# Mutating a minibinder against a bacterial DUF362 protein

A lone phenylalanine sits in a helix at this site, which also takes in strands rich in valine, leucine and isoleucine and loops bearing charged side chains. The target is a bacterial DUF362 domain-containing protein, possibly just one domain of it.

Target sequence: MDAEGTVDLPVKGGKHFKAVSMGGHIVNYDSMIVLTHFKGHVMGGFGGSMKNIAIGCADGKIGKAQVHGVDDVTKPWDQWPAKERLMENMAESAKAVVDHFAPRIVYINVLRRMSVDCDCAGTSAAEPTIPDIGILASTDILAIDQASVDLVYNQTHNHDLVERIETRHGLRQLSYMRELGMGSENYELVDIG

Starting 63-residue minibinder: MSDATIDFVERVFREAGVNIDLREPGTVLWARVVDGEIERAISRLLRRLSRSRGPSWPVVEAS

Every structure and binding effect described here was computed, not measured. The starting binder could not be placed on the target with confidence. Each variant was made from the best design so far, called the working design, and compared with it. Mutations always refer to the binder.

## F13S and L29R

With F13S in the first helix and L29R in the first strand, predicted binding was weaker. Both exchanged a hydrophobic side chain for a polar one, but neither version had a reliable placement, so contacts could not explain the difference. The starting sequence remained the working design.

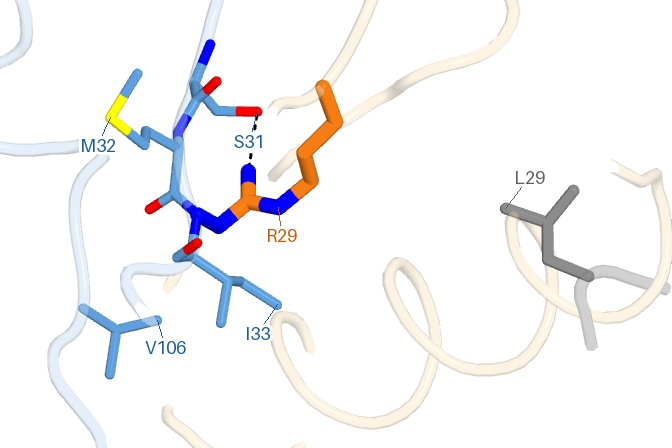
L29R near target S31, M32, I33 and V106, with the old binder overlaid on the new pose; close-ups show old side chains in gray, new ones in orange and target residues in blue. These views use one predicted model apiece and draw its polar contacts as dashes; the text counts only contacts that most of the models share.

## L29W and A62S

The variant carrying L29W and A62S was expected to be a much stronger binder. A defined pose emerged, in which W29 made a backbone hydrogen bond with target A137 and lay against target V190 and I192. S62, in the second strand, only brushed target H37 and K39. The large ring plausibly suited that hydrophobic patch, though neither mutation was tested alone. This became the working design.

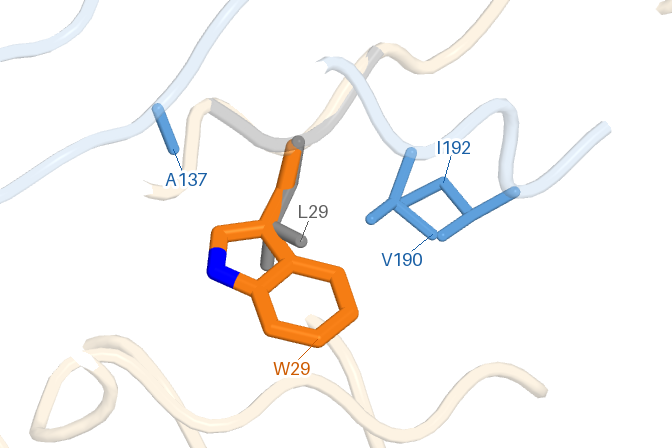
L29W beside target A137, V190 and I192.

## V28K and V33F

Computed binding fell sharply with V28K and V33F, and the pose became uncertain. V28, in the first strand, had nestled among target L136, A143, I144, A147, Y187 and L189, with backbone hydrogen bonds to E188 and V190. Burying a lysine there would probably be costly. The bulkier F33 may also have fitted poorly where the loop valine had met target R112, D132 and G134. Both were discarded.

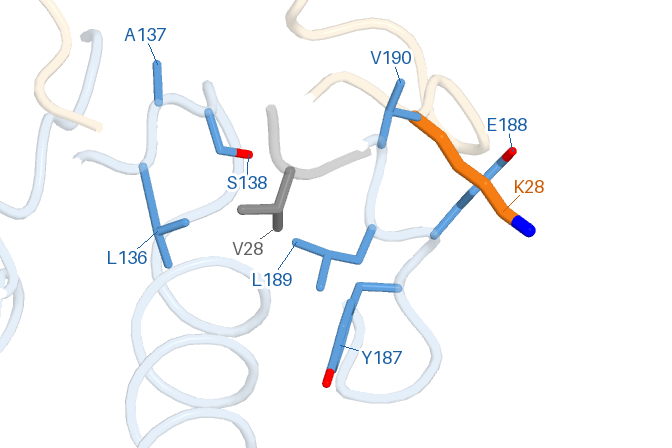
V28K overlaid on the earlier pose, near target L136, Y187 and L189.

## P58R and E61D

P58R and E61D, both in the second strand, left predicted binding about the same. Arginine grazed target I33 just as proline had. E61 had skimmed target L35, H37 and N52, whereas D61 formed a salt bridge with target K39. That charge pair brought no evident net benefit, and the working design stayed as it was.

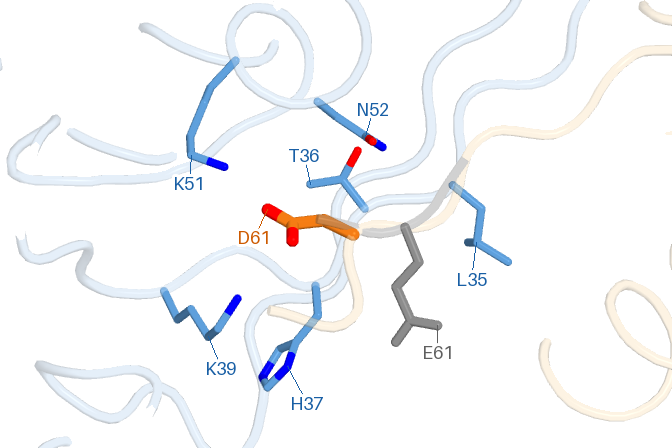
E61D with target L35, H37, K39 and N52.

## F13G, R32E, V60I and E61D

Combining F13G, R32E, V60I and E61D gave a variant that underperformed badly in silico. It had no dependable pose. Glycine removed the ring that had rested on target A137 and probably loosened the first helix. Loop residue R32 had formed a salt bridge with target D191, which glutamate would be expected to repel. These seemed likelier causes than the conservative changes at 60 and 61, where contact had been faint. None was kept.

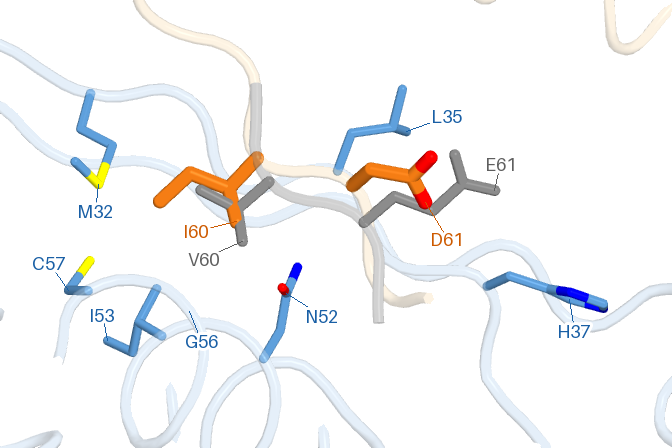
V60I and E61D near target M32, L35, H37 and N52.

## V28E and E61K

V28E with E61K was predicted to bind far more weakly. No convincing placement remained. Like lysine earlier, glutamate brought a charge to the hydrophobic pocket around target L136 and I144, suggesting that it tolerated neither sign. K61 might also have been repelled by target K39. The pair was dropped.

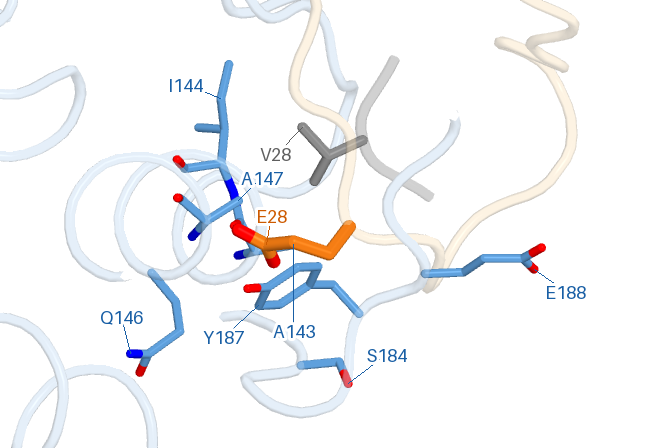
V28E overlaid on the earlier pose, near target A143, I144, A147 and Y187.

## I6F and E61S

After I6F and E61S, computed binding was essentially unchanged. In the first helix, F6 kept isoleucine's contact with target T139 and also reached R104 and V106. S61 settled against target T36 and N52 and made a backbone hydrogen bond with L35. Binder L22, however, shifted from target A137 and S138 to T139, so gains and losses may have cancelled. Neither mutation was carried forward.

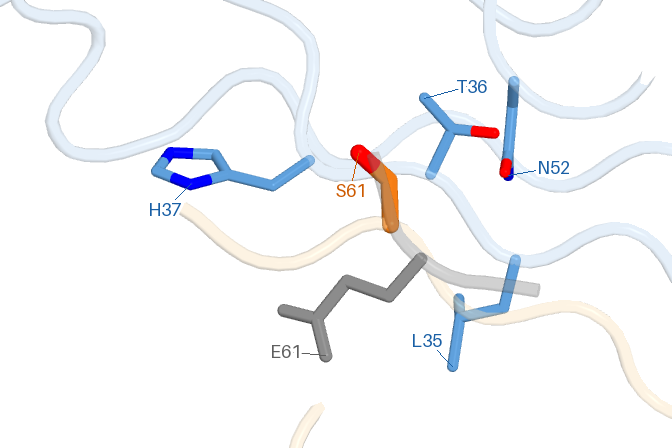
E61S beside target L35, T36, H37 and N52.

## W29I, P55Y, S56R and E61A

Predicted binding was much weaker for W29I, P55Y, S56R and E61A together. I29 retained all of tryptophan's partners, target A137, V190 and I192, though it presumably covered less surface. In the loop before the second strand, Y55 lost proline's faint contact with target Y29, while R56 leaned on that tyrosine. A61 remained marginal. The contacts did not account for so large a drop, and the variant was set aside.

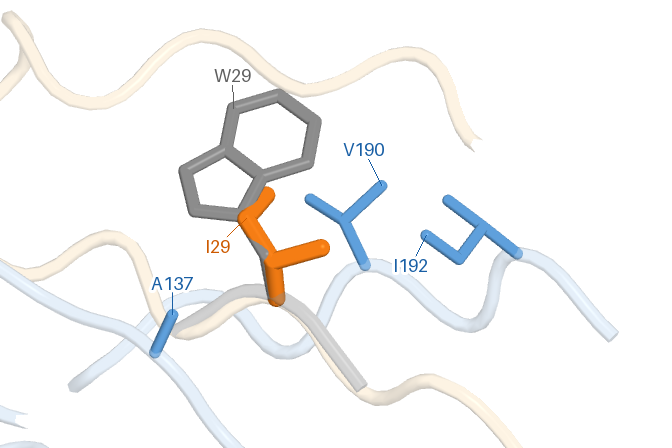
W29I with target A137, V190 and I192.

## S56R and V60L

The variant with S56R and V60L was predicted to bind more tightly. Where serine had only grazed target Y29, R56 now made a salt bridge and a backbone hydrogen bond with target D30. V60 had scarcely reached target L35 and N52, but L60 fitted against M32, N52 and I53 and paired its backbone with I33 and L35. Leucine's longer reach may have helped seat the second strand along the target's own, although the two effects could not be separated. Both entered the working design.

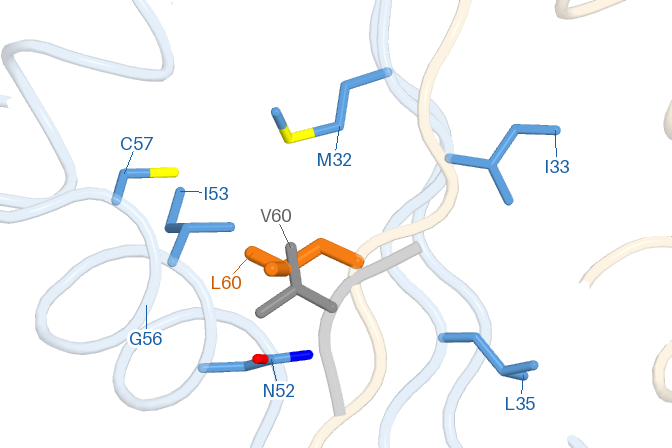
V60L among target M32, I33, L35, N52 and I53.

## V28A and L49I

V28A and L49I sent computed binding steeply down. The binder no longer had a clear position on the target. Alanine would probably underfill the pocket lined by target L136, A147 and L189. In the second helix, L49 had touched target I33, and the β-branched isoleucine is less suited to helices. Both were rejected.

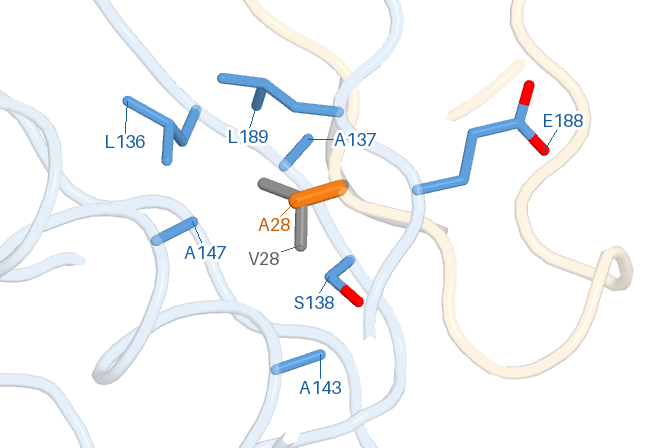
V28A near target L136, A143, A147 and L189.

## V9F, W29I, W30V and A31T

A much weaker binder was expected from V9F, W29I, W30V and A31T. The pose became unreliable. Binder residues 29 to 31 had hydrogen-bonded through their backbone to target I135 and A137 on one side and V190 and I192 on the other. Valine may have been too short to replace W30 against target L136, L151 and L189, while F9 may have crowded target I33 and V106. The working design was retained.

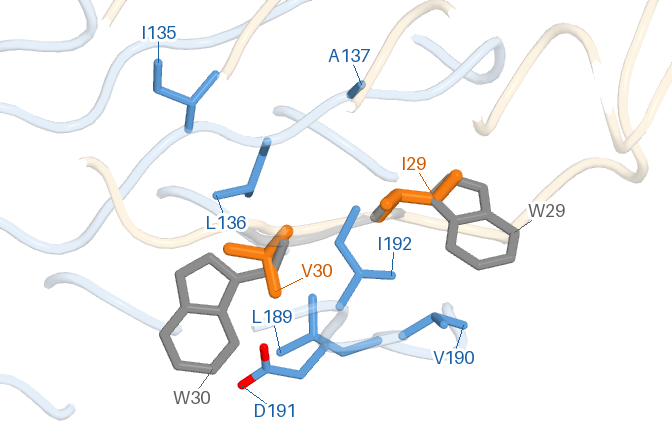
W30V and W29I near target L136, L189, V190 and I192.

## I20Y and L22F

With the loop mutations I20Y and L22F, the design underperformed by a wide margin in silico. I20 had rested on target I192, and L22 on A137 and S138, with a backbone hydrogen bond to T139. In a shifted pose, Y20 merely skimmed target R104 and F22 hardly reached T139, and the first helix lost contacts too. The rings may have been too bulky for this loop. Neither was adopted.

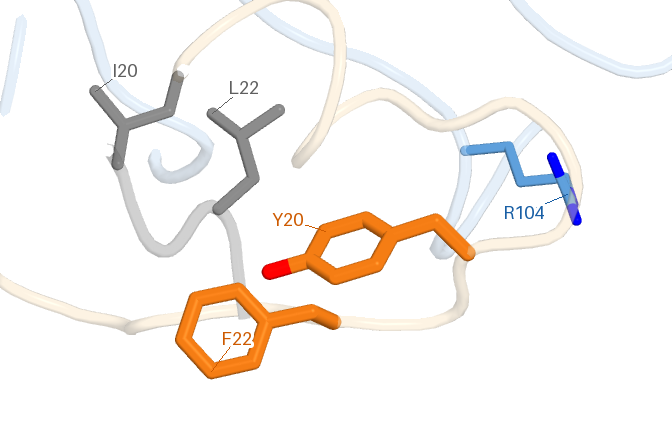
L22F and I20Y with target R104, the old binder overlaid on the new pose.

## V9A, F13Y, V28I and L49M

V9A, F13Y, V28I and L49M lowered computed binding greatly. No trustworthy pose was found. Alanine shortened a side chain that had met target I33 and V106, tyrosine added a hydroxyl near target A137 and I192, and methionine replaced a leucine touching I33. Even isoleucine's extra carbon may have overfilled the pocket around V28, but the cause could not be isolated. All were discarded.

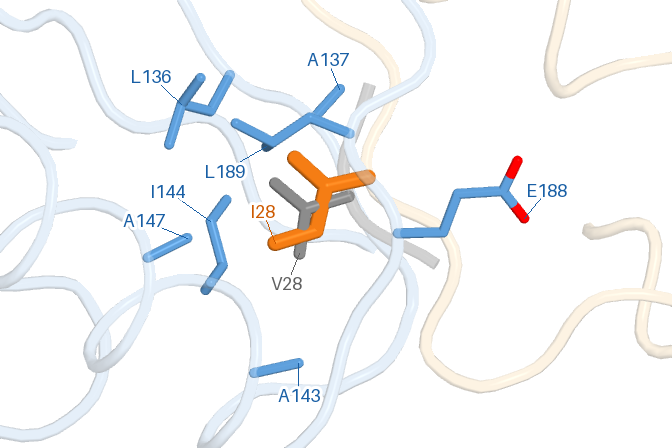
V28I near target L136, I144, A147 and L189.

## W30L, W57I, P58F and S63N

The combination of W30L, W57I, P58F and S63N outperformed the working design in silico. L30 gave up tryptophan's hydrogen bond to the backbone of target I133 but still met L136, L151 and L189. I57 stayed on target I33 and traded S31 for M32, and N63 kept a backbone hydrogen bond to target K39.

P58 had by now been resting on target Y29 and M32. F58 extended this to H25, I26, C57 and the site's lone phenylalanine, F101, and added backbone pairing with S31, helped by the amide hydrogen that proline lacks. This was a plausible, though unisolated, source of the gain. All four mutations joined the working design.

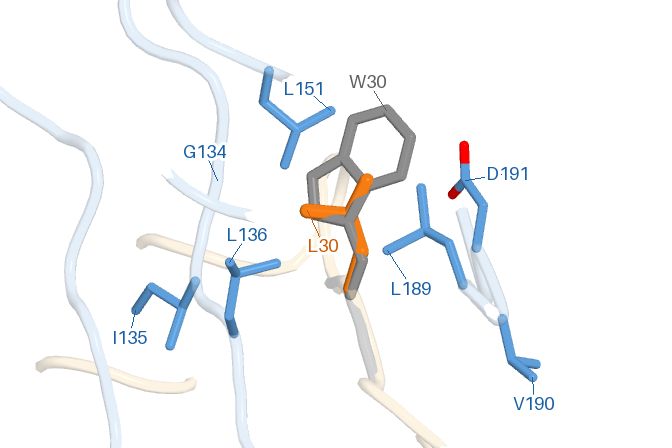
W30L beside target L136, L151, L189 and D191.

## A31L, D35E, G36L and F58L

Computed binding went down with A31L, D35E, G36L and F58L. L58 kept the backbone pairing but lost target H25, I26, C57 and F101, consistent with that recess needing a larger side chain. In the second helix, E35 made no steady contact, whereas aspartate had formed a salt bridge with target R112. L31 and L36 found no new partners. The variant was not kept.

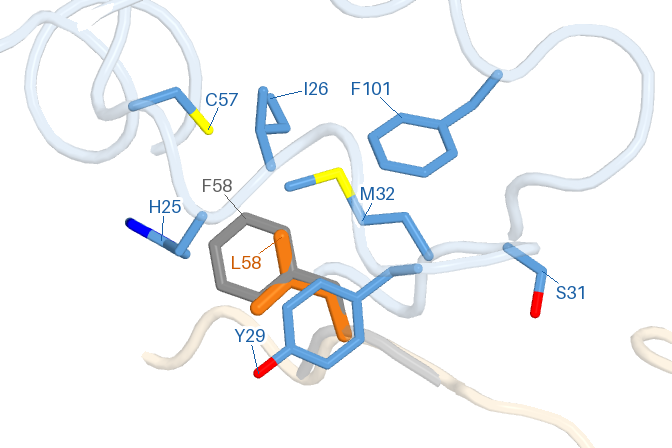
F58L with target H25, I26, Y29, M32, C57 and F101.

## I20V and I57L

I20V plus I57L was expected to be a weaker binder. V20 lost a faint contact with target A137 and still brushed I192, while L57 added target S31 to M32 and I33. These small differences offered no clear explanation. The working design stood.

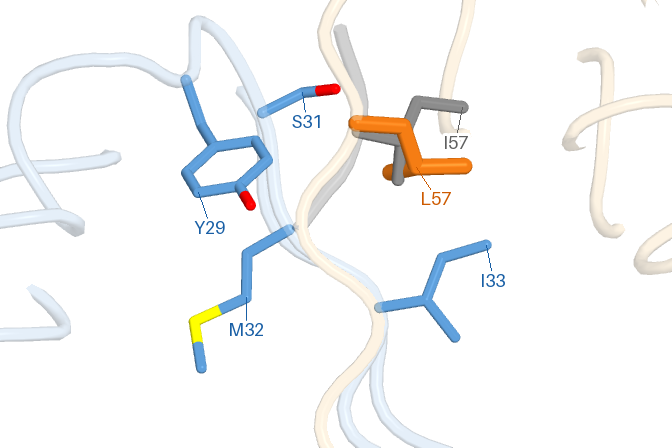
I57L beside target S31, M32 and I33.

## F58H and L60F

For F58H and L60F, predicted binding was weaker. Like leucine, the smaller and more polar histidine held on to target Y29 and M32 but missed H25, I26, C57 and F101. F60 kept leucine's partners and reached target C57, which apparently did not compensate. Both were dropped.

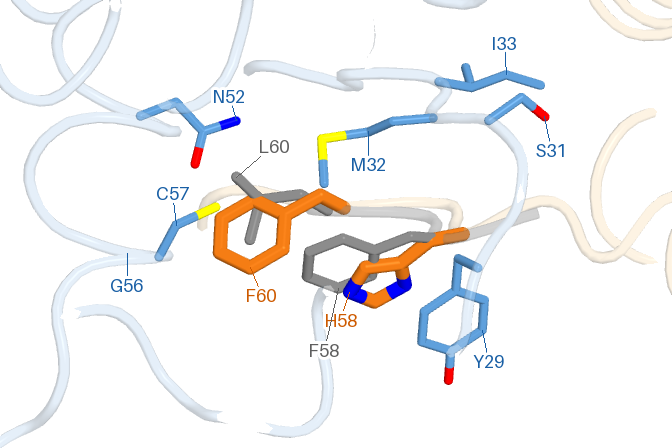
L60F and F58H near target Y29, M32, N52 and C57.

## What the predictions favor

The best design carried L29W, W30L, S56R, W57I, P58F, V60L, A62S and S63N. It had a confidently modelled interface and was predicted to bind far more tightly than the start.

Final sequence: MSDATIDFVERVFREAGVNIDLREPGTVWLARVVDGEIERAISRLLRRLSRSRGPRIFVLESN

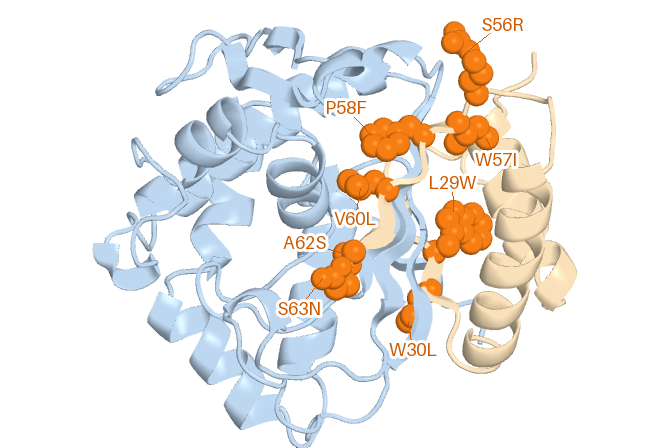
The final complex, with the target in pale blue, the binder in pale orange and mutated side chains as orange spheres.

The predictions favored two binder strands pairing with the target's backbone, each anchored by hydrophobic side chains. Mutations always came in groups, so individual preferences remain inferences.

In the first strand, they favored valine at 28 for the pocket around target L136, I144 and L189, tryptophan at 29 over target V190 and I192, and leucine or tryptophan at 30 toward target L151. In the second, they favored phenylalanine at 58 reaching target F101, and leucine at 60 against target M32 and I53. Binder V9 and F13 added hydrophobic cover from the first helix. Charge fitted at the rim, where binder R32, D35 and R56 paired with target D191, R112 and D30, respectively.

The predictions argued against charging or resizing position 28, shrinking 29 or 58, reversing the charge at 32, and putting aromatic rings at 20 and 22. Extra contacts at 6 and 61 brought no computed gain.